Side-chain swaps in a nanobody designed against a DUF861 protein

The target, a DUF861 domain-containing protein from Rhodobacterales: MAARFFALDPHGPQGGIQPGSSIDIANVLSGTPNERSASFASLGARFDVGIFVSDAYEERIDDYPVFEVMVILDGHATAESDDGVVTALEPGRVYLLEPGWSGTWRQSEAVRKFTVVFQP

The starting binder, a 120-residue nanobody: EVQLVESGGGLVQAGGSLRLSCAASGFTVSKHLMTWYRQAPGKEREWVAAIDSSGNIFYADSVKGRFTISRDNSKNTVYLQMNSLKPEDTAVYYCNVQEKVARRLFEHYWGQGTQVTVSS

This is the structural model for those sequences.
């Protein structure tokens, strides 16, 4: 496959954003995420660059399994680590979630983000 | 070995109907997110309809009200009933299953596709 250089559309790839199953409903503390997502590029099942959209919800996270870079496009969230550190997620900002992180994800509104995911 | 075999495509007049089938082997359709995609010449592949493991059903806006996805667990088969067909629905239709590897990381398996041609 020929290598590409292209912009990531903040509203998703041409084929559309589709229902997803990344969020484990058993870990949802409140709300209904209504997860939607799409991939712009991937390398096997170890690396993905995509867009992710979810409605307001809260989620308990134990021992996050992957590296995830998040570029927040719209909406706000907070991540509270088990050691008490609270990180606010805002549009136009970029965040890294490392494997092993545990805490609570809280979204009081819909969020749309680019994601880069890597499983070492 | 995961296999997906689509059938039921053909040539049909605008306003007509077709029923596509996706026979699956190597996995259980009722335990996975099953998705129909289509690809018209010169366009990117786009999702059309999906049914998840809980039985929730989703449609792309372009087909809502005209297409119906269903499954028959005893035959390990997913169907796409296409009514009120338009020339714009002309495409190769693909069945897809995804297997979650990790958060936001999936393996995708595809059938060979079945051609649908809608004449005006």
């Amino acid at each position: 496959m020929a290598a590409r250089f292209f912009a990531l559309d903040p509203h998703g790839p041409q084929g559309g954003i589709q229902p997803g199953s990344s969020i484990d409903i058993a870990n949802v503390l409140s709300g209904t995420p209504n997860e939607r997502s799409a991939s712009f590029a991937s390398l096997g099942a170890r690396f993905d660059v995509g867009i992710f959209v979810s409605d307001a919800y809260e989620e308990r996270i134990d021992d996050y399994p992957v590296f995830e870079v998040m570029v927040i496009l719209d909406g706000h969230a907070t991540a509270e680590s088990d050691d008490g550190v609270v990180t606010a997620l805002e549009p136009g900002r970029v965040y890294l979630l490392e494997p092993g992180w545990s805490g609570t994800w809280r979204q009081s509104e819909a969020v749309r983000k680019f994601t880069v995911v890597f499983q070492p | 070995e995961v296999q997906l075999v689509e059938s039921g495509g053909g040539l049909v007049q605008a306003g007509g109907s077709l029923r596509l089938s996706c026979a699956a082997s190597g996995f259980t359709v009722s335990k996975h997110l099953m998705t129909w995609y289509r690809q018209a010449p010169g366009k990117e592949r786009e999702w059309v309809a999906a049914i998840d493991s809980s039985g929730n059903i989703f449609y792309a806006d372009s087909v809502k009200g005209r297409f119906t996805i269903s499954r028959d667990n005893s035959k390990n088969t997913v169907y796409l009933q296409m009514n009120s067909l338009k020339p714009e629905d002309t495409a190769v239709y693909y069945c897809n299953v995804q297997e979650k590897v990790a958060r936001r990381l999936f393996e995708h398996y595809w059938g060979q596709g079945t051609q649908v041609t809608v004449s005006s």

The site has two parts. The target's Q14 to S22 loop lies against the nanobody's framework, CDR2 and CDR3, while a neighboring surface, including the target's A45 to D48, F52, E59, E68 and V117, meets CDR3. Residues are numbered sequentially along each chain, not by an antibody scheme. Every structure and outcome here is predicted, and none is measured. Each step is compared with the parent sequence, meaning the best design up to that point.

1. F58K changes a CDR2 ring that rests on the target's P19. The predicted effect is negative, and the model finds no reliable placement for the binder. Aromatic rings stack well on proline, and a flexible, charged lysine is probably a poor substitute.

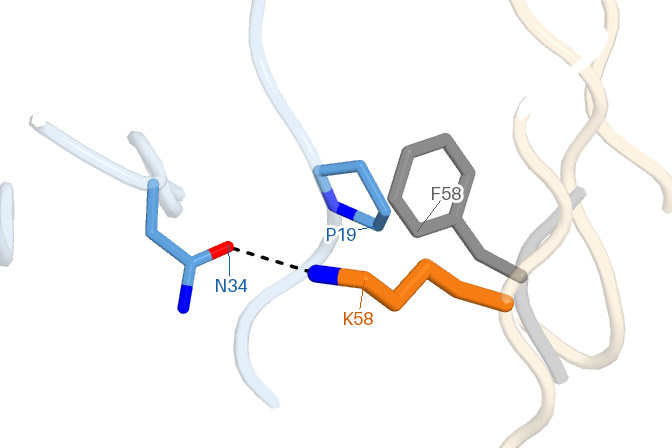
F58K near the target's P19 and N34, with the old side chain in gray, the new one in orange and target residues in blue. These views use one predicted model apiece and draw its polar contacts as dashes; the description keeps to bonds found in a majority of the models.

2. K100Q/L105Y alters CDR3, where K100 hydrogen-bonds to the backbone of the target's S22 and L105 lies against its A45, R46, F47, D48 and V117. The pair scores far below the parent sequence. The binding arrangement becomes uncertain. Tyrosine may crowd the leucine's site, or glutamine may hold the loop poorly, but this step cannot separate the two.

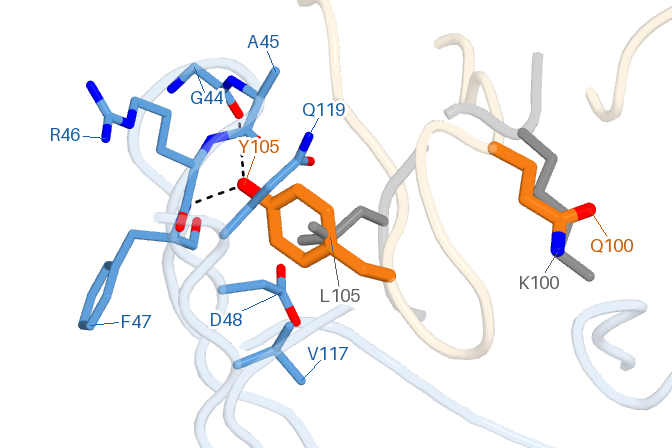
K100Q/L105Y, with the target's G44 to D48, V117 and Q119.

3. Q98R/E107H replaces a glutamine that grazes the target's S21 and a glutamate that sits on its A45. Predicted affinity is higher, and both swaps are carried forward. R98 lightly skims the target's Q18 to S21, H107 only brushes A45, and the binder's W47 gains packing against the target's I17, although its E44 leaves Q14. The more positive charge may suit this acidic target, but neither swap can be credited alone.

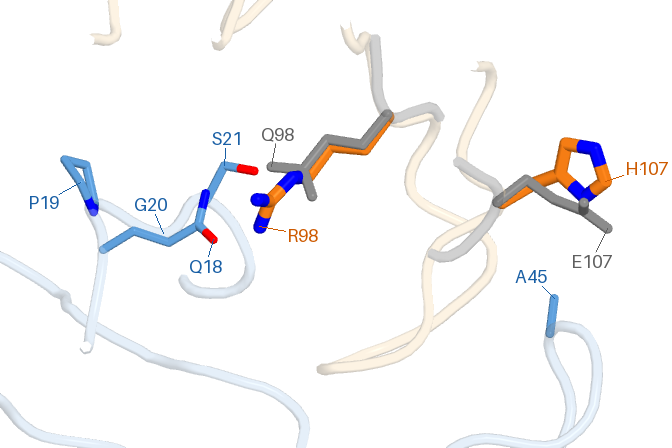
Q98R/E107H, with the target's Q18 to S21 and A45.

4. F58N/F106L exchanges two binder rings, one on the target's P19 and the other on its S21 and S22. The design is much less likely to bind, by the model, which cannot settle on a complex. Losing flat surfaces along the target loop is a plausible cause, though either swap could be responsible.

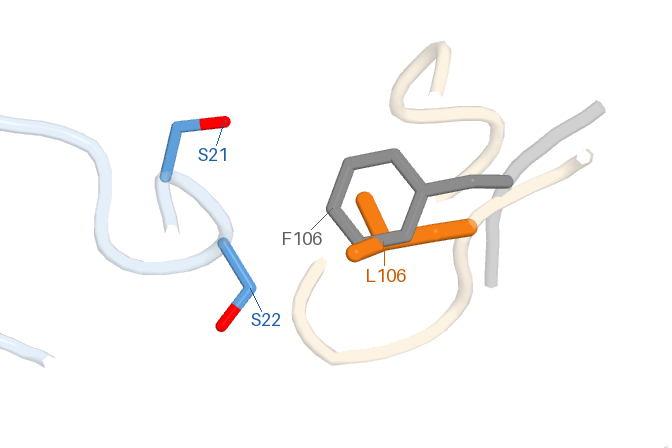
F106L, with the target's S21 and S22.

5. R98L replaces the arginine that skims the target's Q18 to S21. The predicted effect is strongly negative. Leucine makes no lasting contact, and the binder's W47 loses a backbone hydrogen bond to the target's G15. A long, polar side chain may help seat this loop even when its direct contacts are light.

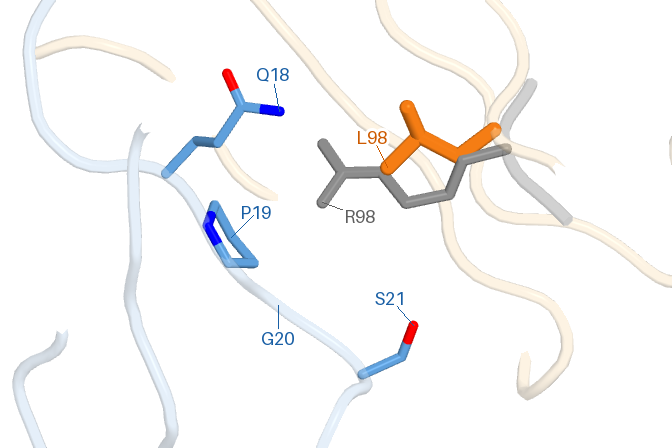
R98L, with the target's Q18 to S21.

6. F106T changes the ring on the target's S21 and S22, this time alone. Predicted affinity is much lower. Threonine no longer packs on those serines and merely grazes the target's G44. It is probably too small to cover the loop, and the ring may also help shape CDR3.

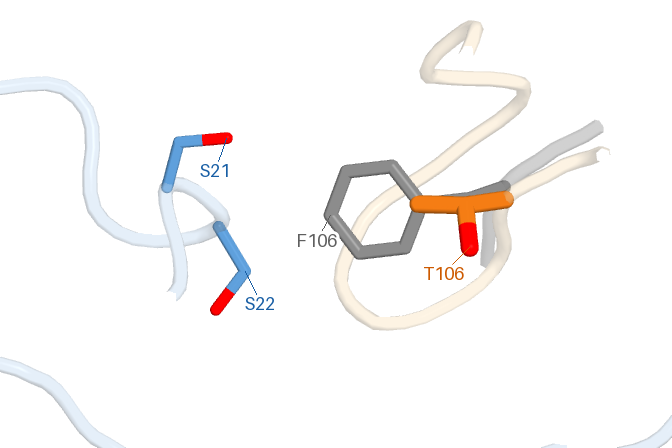
F106T, with the target's S21 and S22.

7. L33Q swaps a CDR1 leucine that just reaches the target's P19. It scores about level with the parent sequence and is not kept. Q33 hydrogen-bonds to the backbone of P19, the binder's R98 bonds to the backbone of the target's G20, and its E44 returns to Q14. New hydrogen bonds may only repay the cost of displacing water.

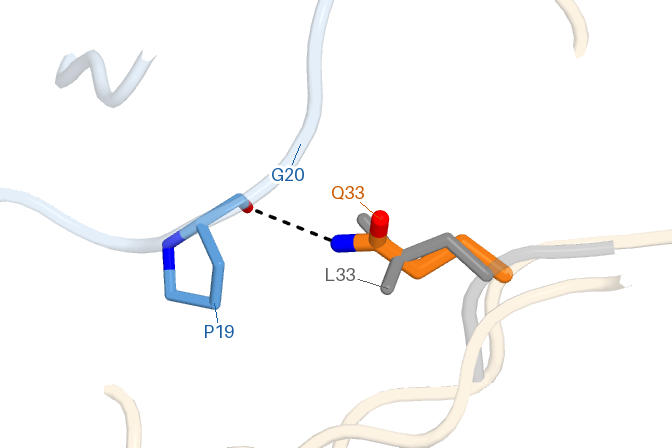
L33Q, with the target's P19 and G20.

8. R104N replaces a CDR3 arginine that hydrogen-bonds to the target's S22, forms a salt bridge with E68 and lies against F52, T115 and V117, close to the like-charged K113. The predicted effect is neutral, so the arginine stays. Asparagine bonds to S22 through both backbone and side chain and still touches F52. The lost salt bridge and packing may be offset by that backbone bond and by relief from K113's repulsion.

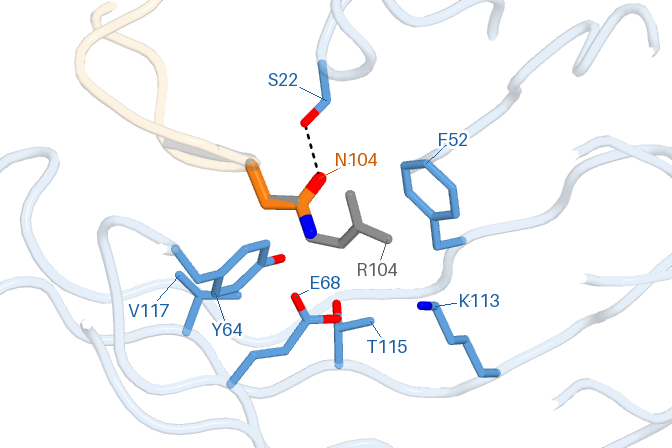
R104N, with the target's S22, F52, E68, K113, T115 and V117.

9. F58N, now alone, replaces the ring on the target's P19. It scores far below the parent sequence, with no dependable position for the binder. This swap is therefore enough to account for step 4. Together with F58K, it suggests that the proline needs a broad, nonpolar partner.

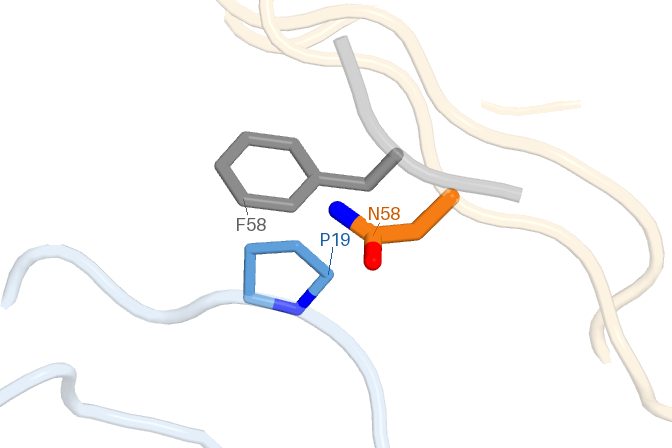
F58N, with the target's P19.

10. R104H returns to the arginine that pairs with the target's E68, sits near K113 and touches S22, F52, T115 and V117. The design is more likely to bind, by the model, and becomes the parent sequence. Histidine hydrogen-bonds to S22 and E68, adds a backbone bond to S22, and packs against S22, F52 and V117. The binder's L33 and R103 gain contact with the target's G20 and I23, respectively. A mostly uncharged ring probably avoids the repulsion, as asparagine does, while still reaching E68 and V117.

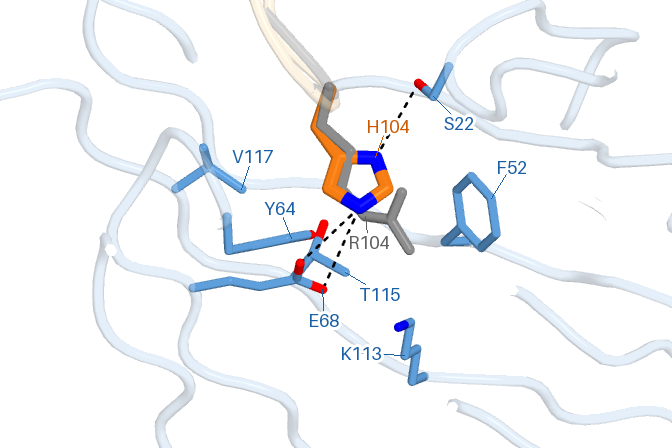
R104H, with the target's S22, F52, E68, K113, T115 and V117.

11. R103N changes an arginine that forms a salt bridge with the target's E59 and lies along S22, I23 and Y64. The predicted effect is negative and large. Asparagine touches only Y64 and P65, and the binder's H104 and W47 each lose hydrogen bonding to the target loop. The arginine's reach and charge both appear to matter.

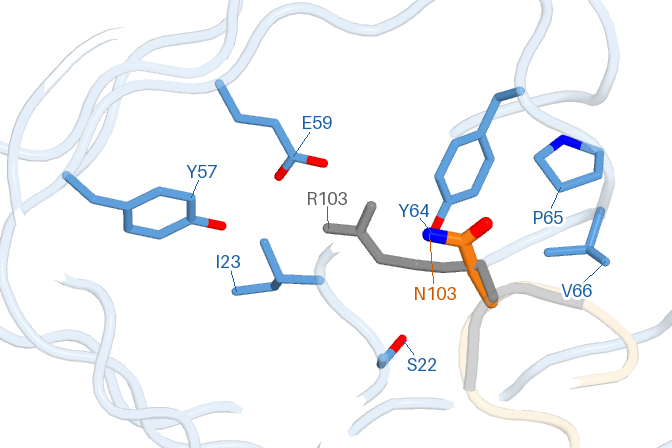
R103N, with the target's S22, I23, E59, Y64 and P65.

12. L105F/F106S alters the leucine on the target's A45 to D48 and V117, along with the ring on its S21 and S22. Predicted affinity is far lower, and the model cannot place the binder with confidence. Step 6 suggests that a small residue at 106 could explain this, so the effect of L105F remains unknown.

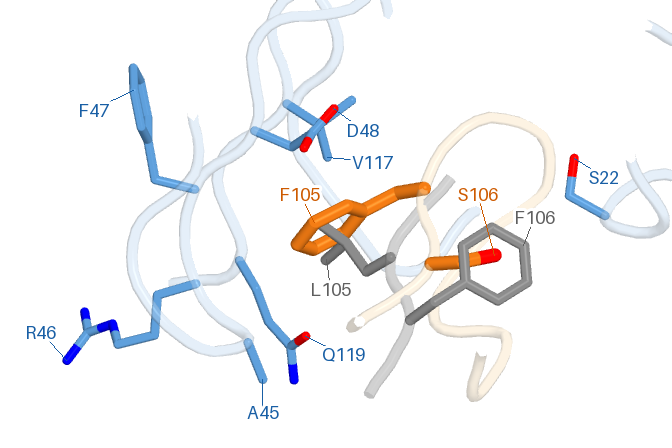
L105F/F106S, with the target's S22, A45 to D48 and V117.

13. R98I/F106Y changes the arginine beside the target's Q18 to S21 and the ring on S21 and S22. The pair scores far below the parent sequence. Y106 hydrogen-bonds to the backbone of both serines, while I98 only grazes S21. The result echoes R98L and may again reflect a short, nonpolar residue at 98, though tyrosine could contribute.

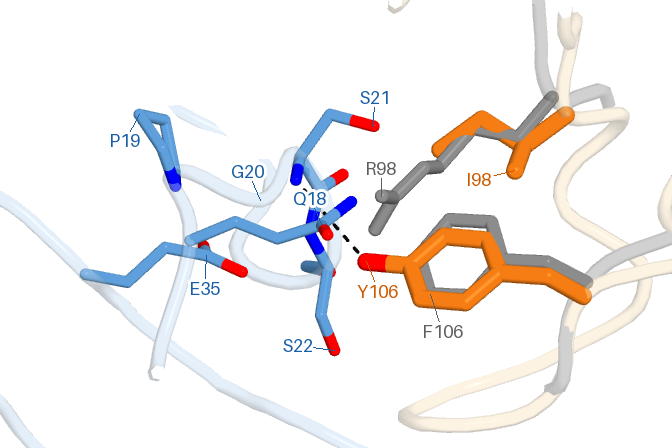
R98I/F106Y, with the target's Q18 to S22 and E35.

14. H104M/F106Y replaces the histidine bonded to the target's S22 and E68, and again the ring on S21 and S22. This design is less likely to bind, by the model. Methionine packs against the target's F52, E68, T115 and V117 without hydrogen bonds, and Y106 bonds to the backbone of S22. Losing histidine's polar contacts is a plausible cost, but it is not isolated from the tyrosine swap.

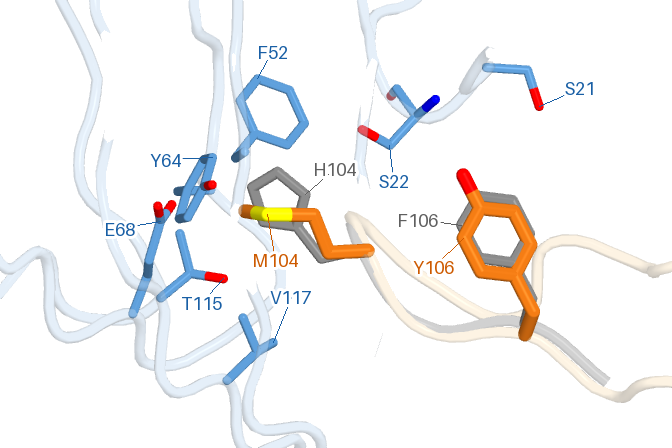
H104M/F106Y, with the target's S21, S22, F52, E68, T115 and V117.

15. K100R/L105M swaps the lysine bonded to the backbone of the target's S22 and the leucine on A45 to D48 and V117. Both swaps are chemically conservative, and the predicted effect is strongly negative. R100 keeps the lysine's contacts, M105 trades the target's D48 for Q119, and the binder's H104 loses its backbone bond to S22. CDR3 may shift slightly, but the contacts do not explain so large a drop.

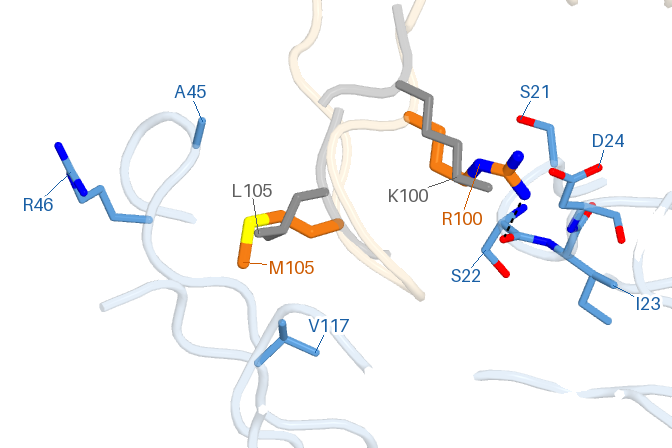
K100R/L105M, with the target's S21 to D24, A45, R46 and V117.

16. K100L changes only the lysine that packs against the target's S22 and bonds to its backbone. Predicted affinity is much lower. Leucine keeps the packing but loses the hydrogen bond, and the binder's L33, Y37 and W47 all lose some contact with the target loop. Lysine's amine probably helps pin that loop, and the K100R pair hints that geometry could matter as well as charge.

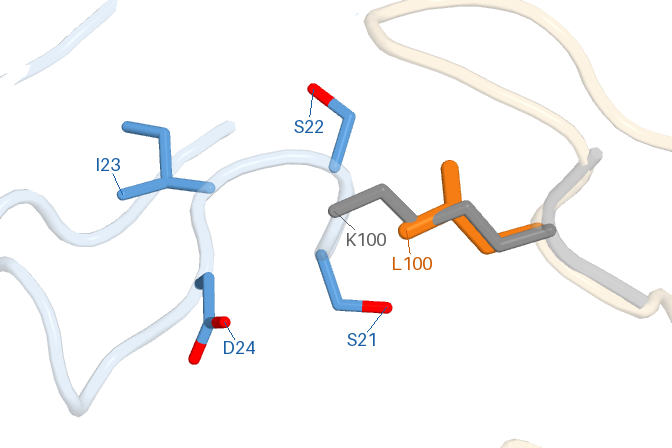
K100L, with the target's S21 to D24.

17. A102K/H104F replaces an alanine that brushes the target's V66 and Q119, and the histidine bonded to S22 and E68. It scores below the parent sequence. K102 now packs against V66 and Q119. F104 covers the histidine's site and keeps the backbone bond to S22, but its ring cannot make the polar bonds to S22 and E68. As in step 14, packing may not compensate, although K102 could share the cost.

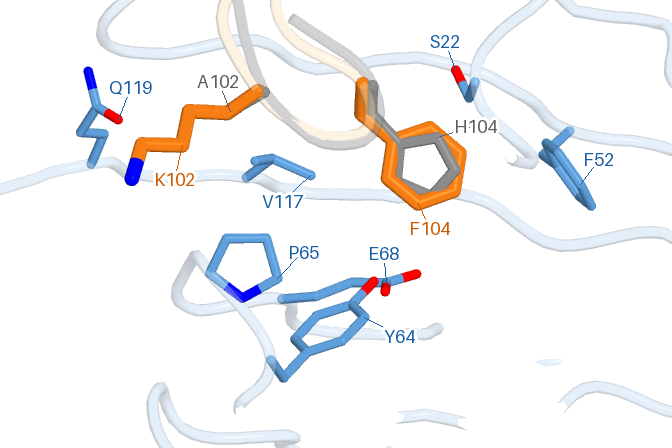
A102K/H104F, with the target's S22, F52, E68, V117 and Q119.

18. A50V enlarges a CDR2 residue that grazes the target's P19. The predicted effect is positive, and the swap is kept. Valine itself only brushes the target's Q18 and P19, but the binder's T35 and R98 now hydrogen-bond to Q18. Some packing is lost, from the binder's Y37 on Q18 and F106 on S21. The added bulk may steer Q18 toward these polar partners.

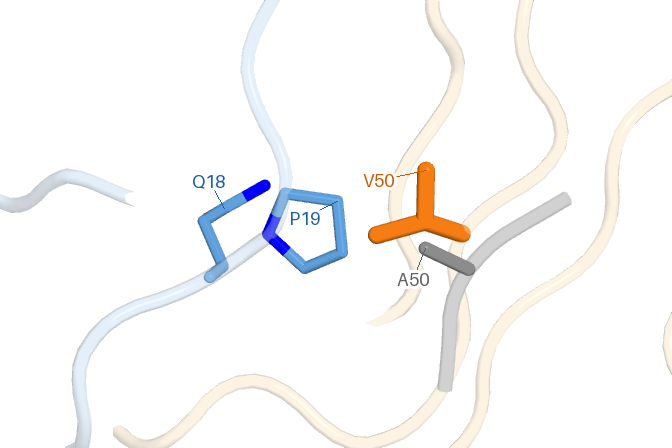
A50V, with the target's Q18 and P19.

19. H107T replaces a histidine that now rests on the target's A45. Predicted affinity is about unchanged, and histidine stays. Threonine makes only slight contact with A45, which suggests that this packing contributes little.

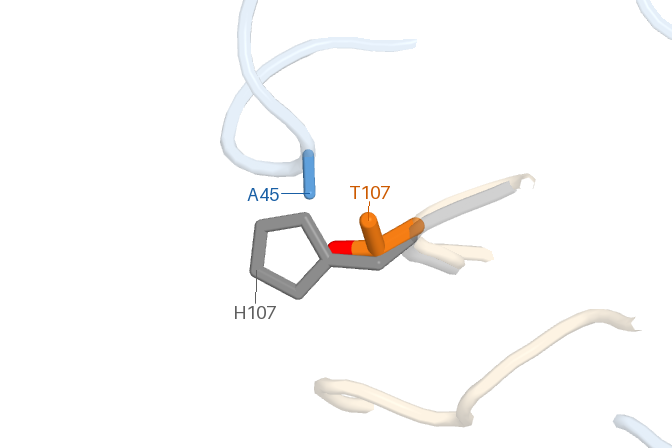
H107T, with the target's A45.

The best design overall carries A50V/Q98R/R104H/E107H. It scores far above the starting nanobody, and the model is confident in its interface.

Its sequence: EVQLVESGGGLVQAGGSLRLSCAASGFTVSKHLMTWYRQAPGKEREWVAVIDSSGNIFYADSVKGRFTISRDNSKNTVYLQMNSLKPEDTAVYYCNVREKVARHLFHHYWGQGTQVTVSS

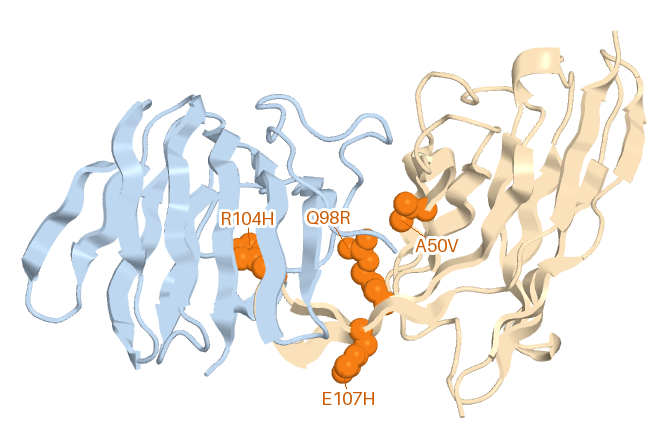
The whole final complex, with the target in pale blue, the binder in pale orange and side chains that differ from the start as orange spheres.

For this target, the predictions favor a binder that holds the Q14 to S22 loop with both rings and hydrogen bonds. The binder's W47 lies along the target's G16 to P19, F58 covers P19, and phenylalanine is preferred at 106. Valine at 50 is favored over alanine, with the binder's T35, Y37 and R98 bonding to the target's Q18.

In CDR3, the predictions favor lysine at 100 for the backbone of the target's S22, arginine at 103 for its E59, and histidine at 104, which combines bonds to S22 and E68 with packing on F52 and V117. Leucine remains the choice at 105, against the target's A45 to D48, although its replacements are only tried in pairs. Binder positions 33 and 107 show some tolerance.

The swaps to avoid, by the model, are polar residues at 58, small ones at 106, aliphatic ones at 98 or 100, and a short neutral one at 103. Designs with a nonpolar residue at 104 also score lower, though each carries a second swap. Added contacts alone do not guarantee higher predicted affinity.